# Minibinder substitutions against an Agaricineae lytic polysaccharide monooxygenase

Target, a lytic polysaccharide monooxygenase from Agaricineae: MTNNPPPPPSGYHVPLDTDSPAPSPDQTGPPVSHSPIDGIPIFMVSILHETGHVCPGKVGFRPDGPHVYFGFWHKEYRHFGQYDLFPFVPEQMEWVRTSCGQVPPGRRPIQGGYEPHGDKLYHALANVDGVDIPGKAGEHLPAGAHVPFNGQEVIIQEYQILCWK

Starting binder: QNPREAKKNEEIREAARELDKAMQEFINAVLSGASQEEIEKALEKAIEALKKLAKVLIKYGYGRVLEVIFRLFLDAYEDLYVQ

The predicted pose of the binder on its target:
């Protein structure tokens, strides 16, 4: 169905597979948060799903391999297969506070994906119980950012989206 | 460009958008503590939207995509409504 365009290019987009070796810190850039359980760094990803969905989510790199997650219709899913690591580059991009699916006026949000039906998705960062969790936001999601956390897709009303400086 | 491809894509996108909207409304109804009647009405809308999308996906040969979408639907339904 949805023959949507490929994931947005970023110049720093690192195409990977969950069977690929863990990337070096030079490739990941700085983490966007740390796991509340064991402190491992968390990074942004875009998941290339077989339904044509390109979904912003999160990754942690553990000894048994990458743990890649995304949210969809209330559930957190662990993804196996293709994903794109999106390094945070603080010299060129920044987190901007927003709500209600809004793109802050005058800002250029970084597109991290799209729905199967084509609506754009942005990289979002939302605080869940004191921990910043990467996920997705979009103008079609007025309730807030949707982030994968602890088995669920959690909706957070006040969050940040990633924008170019 | 190809009028048939453009029509196919439009039909699929519209049906998919309708389903996603109905699913978001269903999820919201459950999580906000709506009445059982309101939740069931929202679920009926989501099922009708799923039927519409299924017909379009089957029409254009996307049975595999339909199977995955149905799994995602069932996962949400079981997590929200059955529990």
């Amino acid at each position: 169905m949805t023959n949507n365009p490929p994931p947005p290019p970023s110049g720093y987009h690192v195409p990977l597979d969950t069977d690929s070796p863990a990337p070096s810190p030079d490739q990941t850039g700085p983490p966007v948060s740390h796991s509340p359980i064991d402190g491992i760094p968390i990074f942004m990803v875009s998941i290339l799903h077989e339904t044509g969905h390109v979904c912003p989510g999160k990754v942690g790199f553990r000894p048994d391999g990458p743990h890649v997650y995304f949210g969809f219709w209330h559930k957190e899913y662990r993804h196996f297969g293709q994903y794109d690591l999106f390094p945070f580059v603080p010299e060129q991009m920044e987190w901007v506070r927003t709500s209600c699916g809004q793109v802050p006026p005058g800002r250029r949000p970084i597109q991290g994906g799209y729905e199967p039906h084509g609506d754009k998705l942005y990289h979002a960062l939302a605080n869940v119980d004191g921990v910043d969790i990467p996920g997705k936001a979009g103008e079609h999601l007025p309730a807030g950012a949707h982030v994968p956390f602890n088995g669920q897709e959690v909706i957070i009303q006040e969050y940040q989206i990633l924008c170019w400086k | 460009q190809n009028p048939r491809e453009a029509k196919k894509n439009e039909e699929i996108r519209e049906a998919a958008r309708e389903l996603d909207k109905a699913m978001q409304e269903f999820i919201n109804a459950v999580l906000s503590g709506a009445s059982q009647e309101e939740i069931e009405k929202a679920l009926e809308k989501a099922i009708e939207a799923l039927k519409k999308l299924a017909k379009v996906l089957i029409k254009y040969g996307y049975g595999r995509v339909l199977e995955v979408i149905f799994r995602l639907f069932l996962d949400a339904y079981e997590d929200l409504y059955v529990q």

All structures and effects described here were computed, and none has been confirmed by experiment.

## Helices 1 and 3 against the target's aromatic residues

In trial 1, introducing L72H+L80S greatly impaired predicted binding relative to the parent sequence (the best design so far, here the starting binder). On helix 3, binder Leu72 had rested against target Phe72, Trp73 and Tyr77. Histidine kept those neighbors, reached target His49 and hydrogen-bonded to Tyr77, but may have been too polar for this aromatic patch. Ser80 gave up the leucine's contact with target His74, and binder Asp79 lost its hold on target His74 and Lys75.

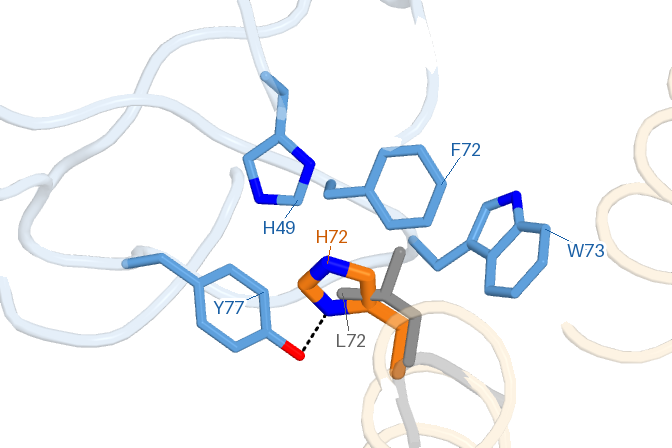
L72H beside target His49, Phe72, Trp73 and Tyr77, with the old side chain in gray, the new one in orange and target residues in blue. Only one of the repeated predictions is pictured each time, with dashes for its possible hydrogen bonds; a bond that most other predictions lack is treated as absent in the text.

Applied to the parent sequence in trial 2, R17Y+L19F strongly disfavored modelled binding. On helix 1, binder Arg17 had formed a salt bridge with target Asp119 and a hydrogen bond to the backbone of target His117. Tyrosine still lay against His117 but made neither bond, a plausible cost of removing the charge. Phe19 met target Trp73 as leucine had, while binder Ile27 lost contact with target His74.

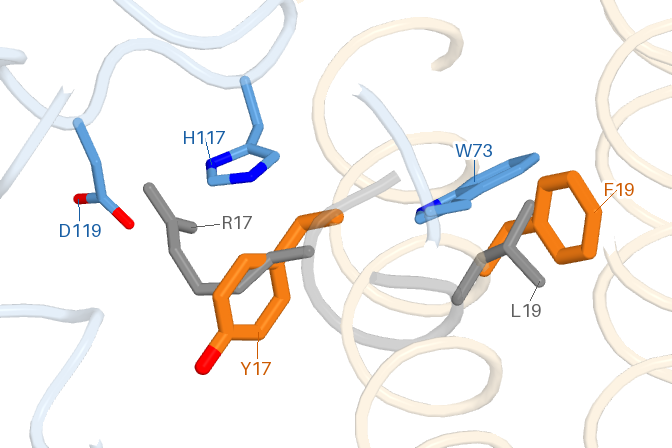
R17Y and L19F with target Trp73, His117 and Asp119.

In trial 3, R64P+F73N made the binder far less sticky toward the target in the prediction. Binder Arg64 had paired with target Glu50, and binder Phe73 had only grazed target Trp73. The variant could not be placed reliably, so its contacts were unknown. Proline cannot form the salt bridge and may have disturbed helix 3, while asparagine may have weakened the binder's own hydrophobic packing.

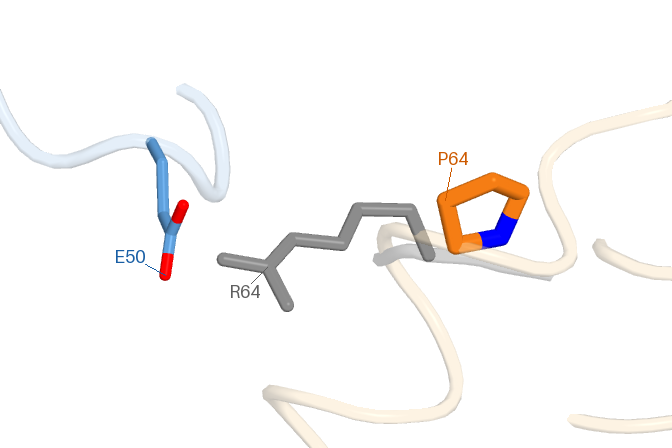
R64P near target Glu50, with the variant laid onto the parent's pose.

## Helix 1 around His117 and Trp73

With D20E+L72I in trial 4, the computed verdict for binding was impairment. Binder Asp20 had hydrogen-bonded to target Trp73 and His117, despite the like charge of target Glu115 nearby. The longer glutamate kept only the Trp73 bond and pressed against Glu115, and binder Arg17 lost its backbone bond to His117. Ile72 retained the leucine's three aromatic partners, so the disturbed polar network was the more visible explanation.

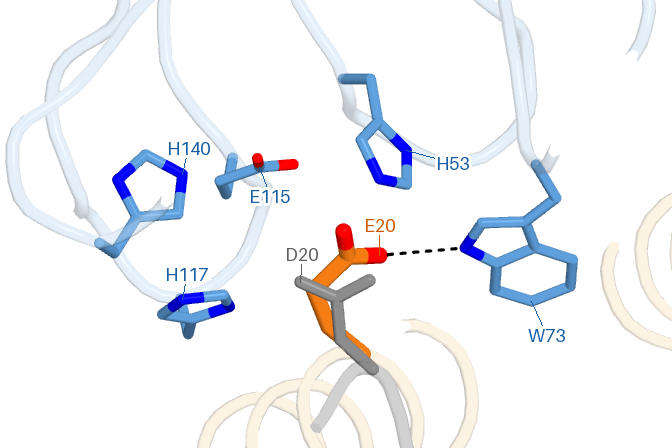
D20E among target His53, Trp73, Glu115, His117 and His140.

In trial 5, R17V+F73V heavily disfavored predicted binding. Binder Val17 touched target His117 but, like tyrosine before it, offered neither the backbone hydrogen bond nor the salt bridge to target Asp119. Binder Asp20 also lost His117, while binder Val73 settled against target Trp73. Both trials at position 17 pointed to the value of arginine, although each included a second substitution.

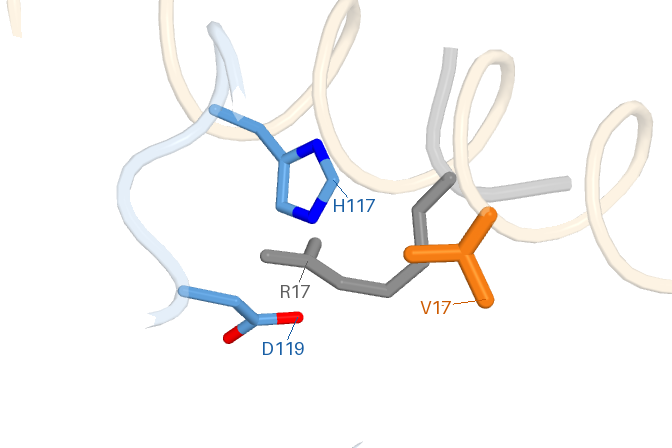
R17V with target His117 and Asp119.

Trial 6, R13E+D20E, left the modelled binder much less inclined to stick to the target. Binder Arg13 and Asp20 had both contacted target His117, but the variant had no dependable placement from which to read new contacts. Swapping a positive charge for a negative one near target Glu115 and Asp119 may have added repulsion to any cost of lengthening residue 20.

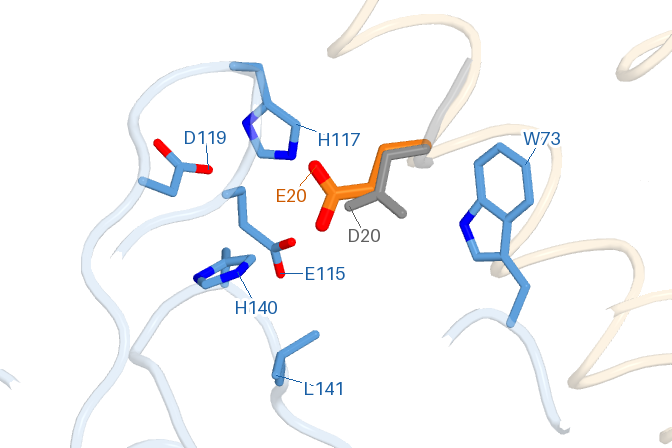
D20E near target Trp73, Glu115, His117, Asp119, His140 and Leu141, with the variant laid onto the parent's pose.

When N9F+M23I was introduced in trial 7, predicted binding was severely impaired. Binder position 9 made no lasting target contact as either residue, and Ile23 lay against target Trp73 just as methionine had. Binder Asp79 traded contact with target Lys75 for closer contact with target His74. These small shifts did not explain so large a drop.

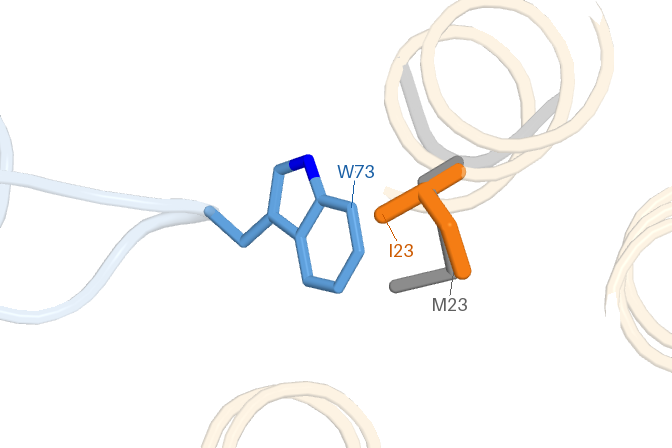
M23I against target Trp73.

## Helix 3 along Thr51, His74 and Tyr77

Applied in trial 8, I12N+L72V disfavored computed binding. Binder position 12 stayed clear of the target. Val72 still met target Phe72, Trp73 and Tyr77, but a shorter side chain probably filled that patch less well. Binder Asp20 lost its hydrogen bond and contact with target His117, while binder Ile69 gained contact with target Thr51 and binder Asp79 with target His74.

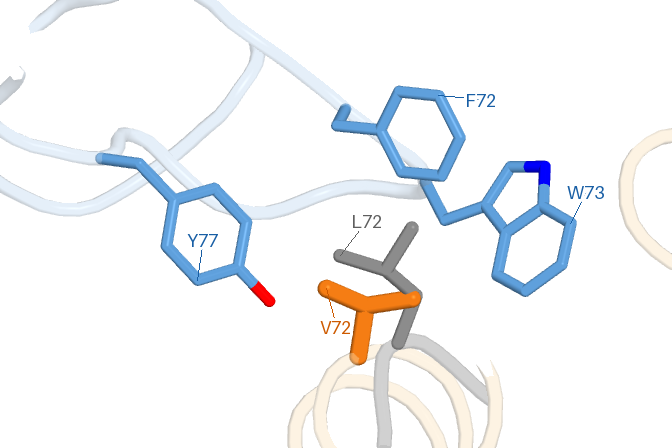
L72V with target Phe72, Trp73 and Tyr77.

In trial 9, Q24L+D75W made the binder about as sticky as before in the model, and the parent sequence was retained. On helix 1, Leu24 brushed target Trp73 and His146 as glutamine had, and just reached target Leu141. On helix 3, Trp75 gave up the aspartate's hydrogen bond to target Tyr77 but lay against both that ring and target Lys75. The broader surface may have offset the missing bond.

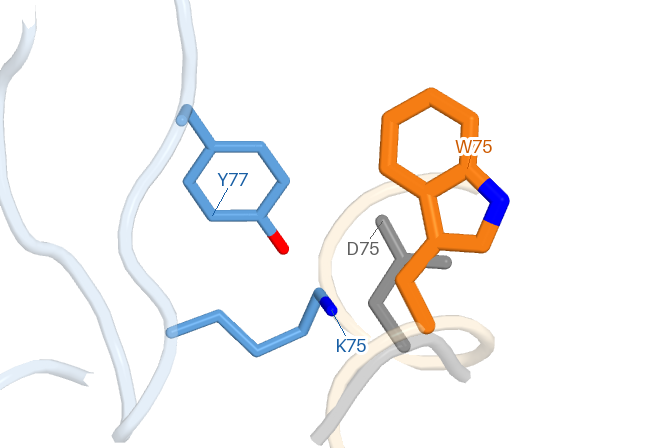
D75W beside target Lys75 and Tyr77.

For I69Y+A76F in trial 10, the predicted verdict was essentially no change, and neither substitution was kept. Binder Ile69 and Ala76 had made only glancing target contacts. Tyr69 rested on target Thr51, Trp73 and Pro116, and Phe76 on target His74. However, binder Asp79 lost its hydrogen bond to His74 and binder Leu80 lost contact with it, suggesting that the new rings displaced about as much as they added.

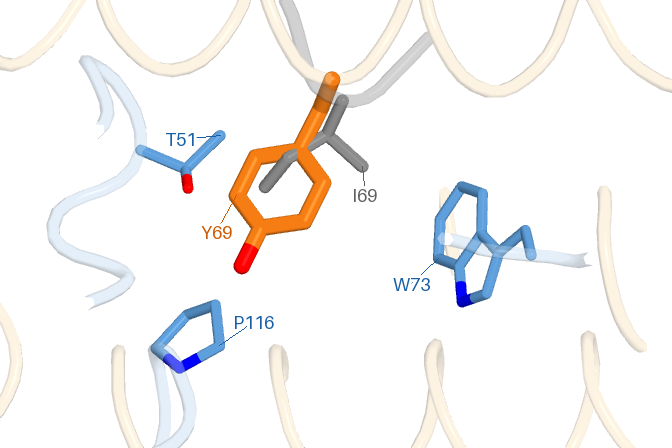
I69Y with target Thr51, Trp73 and Pro116.

## The edges of the interface

In trial 11, L31S+V68G worked against modelled binding. Binder Leu31 on helix 1 had covered target His74, and binder Val68 on helix 3 had covered target Glu50 and Thr51. Serine and glycine hardly reached these partners, and glycine also tends to loosen helices. Binder Arg17 and Asp20 lost their hydrogen bonds to target His117. A new salt bridge from binder Arg71 to Glu50 and contact between binder Ile69 and Thr51 apparently did not compensate.

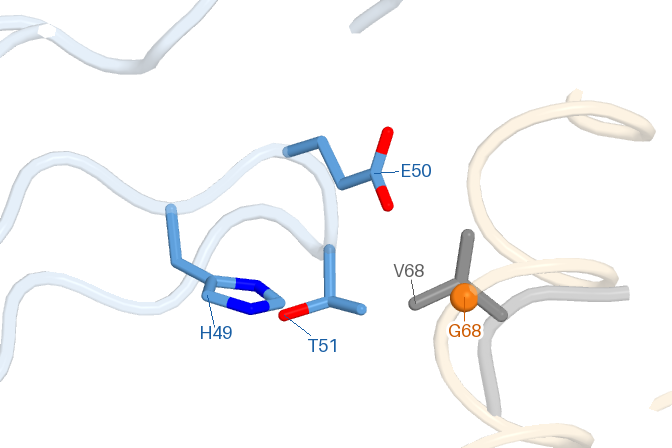
V68G near target His49, Glu50 and Thr51.

Trial 12, R13K+L31E, lowered the binder's predicted stickiness toward the target. Binder Lys13 preserved the arginine's contact with target His117, and binder Glu31 stayed against target His74 while adding a hydrogen bond to it. Yet binder Asp20 again lost both its bond and its contact with His117, which may have outweighed the gain.

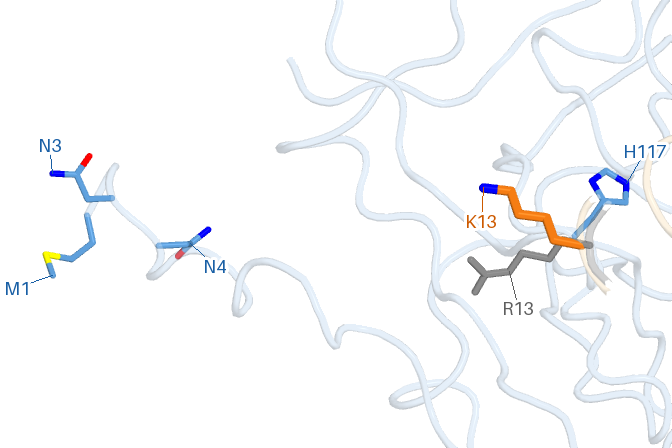
R13K with target Met1, Asn3, Asn4 and His117.

With Q1M+Q24R in trial 13, the computed verdict for binding was improvement, and this variant became the parent sequence. Binder residue 1 had no persistent target contact before or after. Where binder Gln24 had only skimmed target Trp73 and His146, arginine lay against target Leu141. Its long aliphatic stem may have bridged a gap that the leucine of trial 9 scarcely spanned, although a contribution from Met1 could not be excluded.

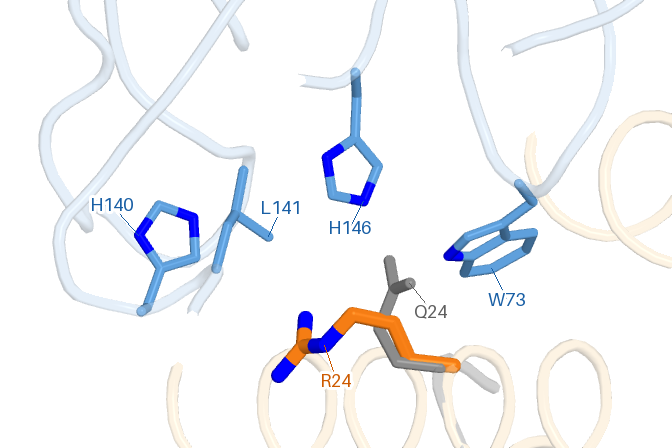
Q24R among target Trp73, His140, Leu141 and His146.

## The aromatic patch and the surrounding helices

Applied to the new parent sequence in trial 14, K7R+F70I was roughly neutral for predicted binding and was not carried forward. Neither binder position, on helix 1 and helix 3 respectively, engaged the target steadily before or after, which fitted the small effect. The only contact gained was between binder Val65 and target Thr51.

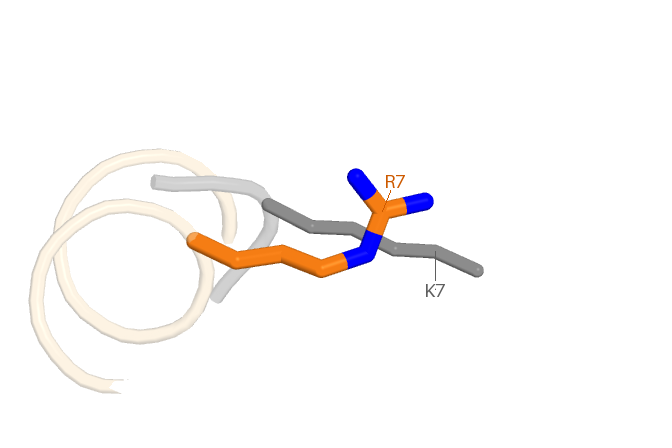
K7R, with no target residue close enough to be drawn.

In trial 15, L72F+E78Y rendered the modelled binder stickier toward the target, and both substitutions were kept. Binder Phe72 retained the leucine's contacts with target Phe72, Trp73 and Tyr77 and extended to target His49 and Phe70. Binder Ile69 gained contact with Trp73, while binder Val68 lost target Glu50 and binder Asp75 lost target Lys75. Binder position 78 remained out of contact, so the large nonpolar ring at 72 was the likelier cause, though it was never tried alone.

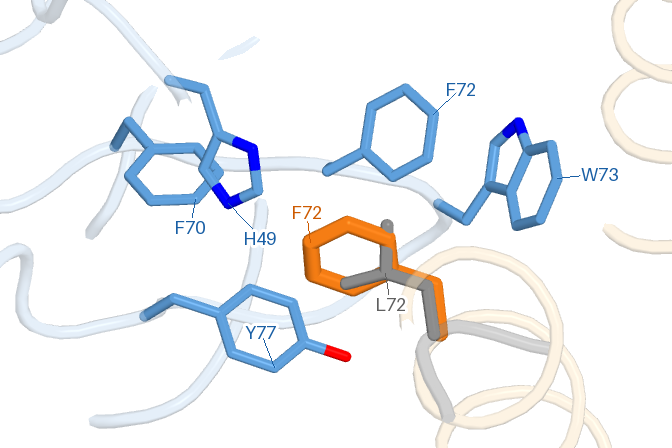
L72F with target His49, Phe70, Phe72, Trp73 and Tyr77.

## The overall interface

The best design carried Q1M+Q24R+L72F+E78Y and was predicted to bind better than the starting binder, with a confidently modelled interface.

Final sequence: MNPREAKKNEEIREAARELDKAMREFINAVLSGASQEEIEKALEKAIEALKKLAKVLIKYGYGRVLEVIFRFFLDAYYDLYVQ

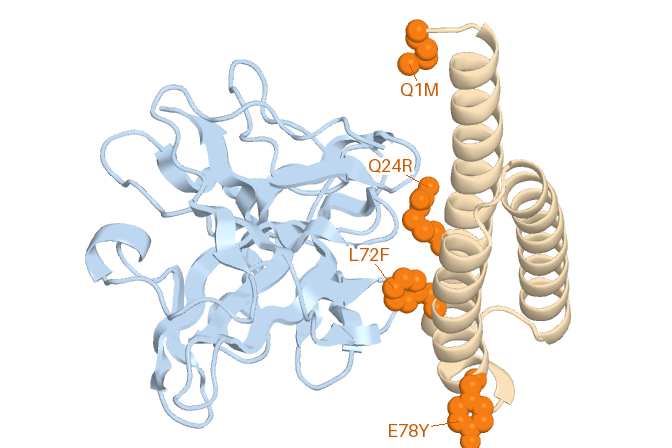
The whole final complex, with the target in pale blue, the binder in pale orange and side chains that differ from the start as orange spheres.

Because every trial paired two substitutions, the preferences at single positions were inferences. The predictions favored a large nonpolar ring at binder position 72, facing the target's aromatic patch. They also favored hydrophobic cover of target Trp73 and His74 by binder Leu19, Met23, Ile27, Leu31, Ile69 and Leu80, and of target Thr51 by binder Val65 and Val68.

Around target His117, the predictions favored arginine at binder positions 13 and 17, the latter pairing with target Asp119, and a short aspartate at 20 bonding to both Trp73 and His117. At the edges, they favored binder Arg24 reaching target Leu141, binder Arg64 opposite target Glu50, and binder Asp79 bonding to target His74 and Lys75. Binder position 75, beside target Tyr77, appeared to accept either aspartate or tryptophan.

The changes to avoid, going by the predictions, were an uncharged residue at binder position 17, glutamate at 13 or 20, proline at 64, histidine or a beta-branched residue at 72, and very small side chains at 31, 68 or 80. Added contacts brought no predicted benefit in variants that also lost the hydrogen bonds to target His117 or His74.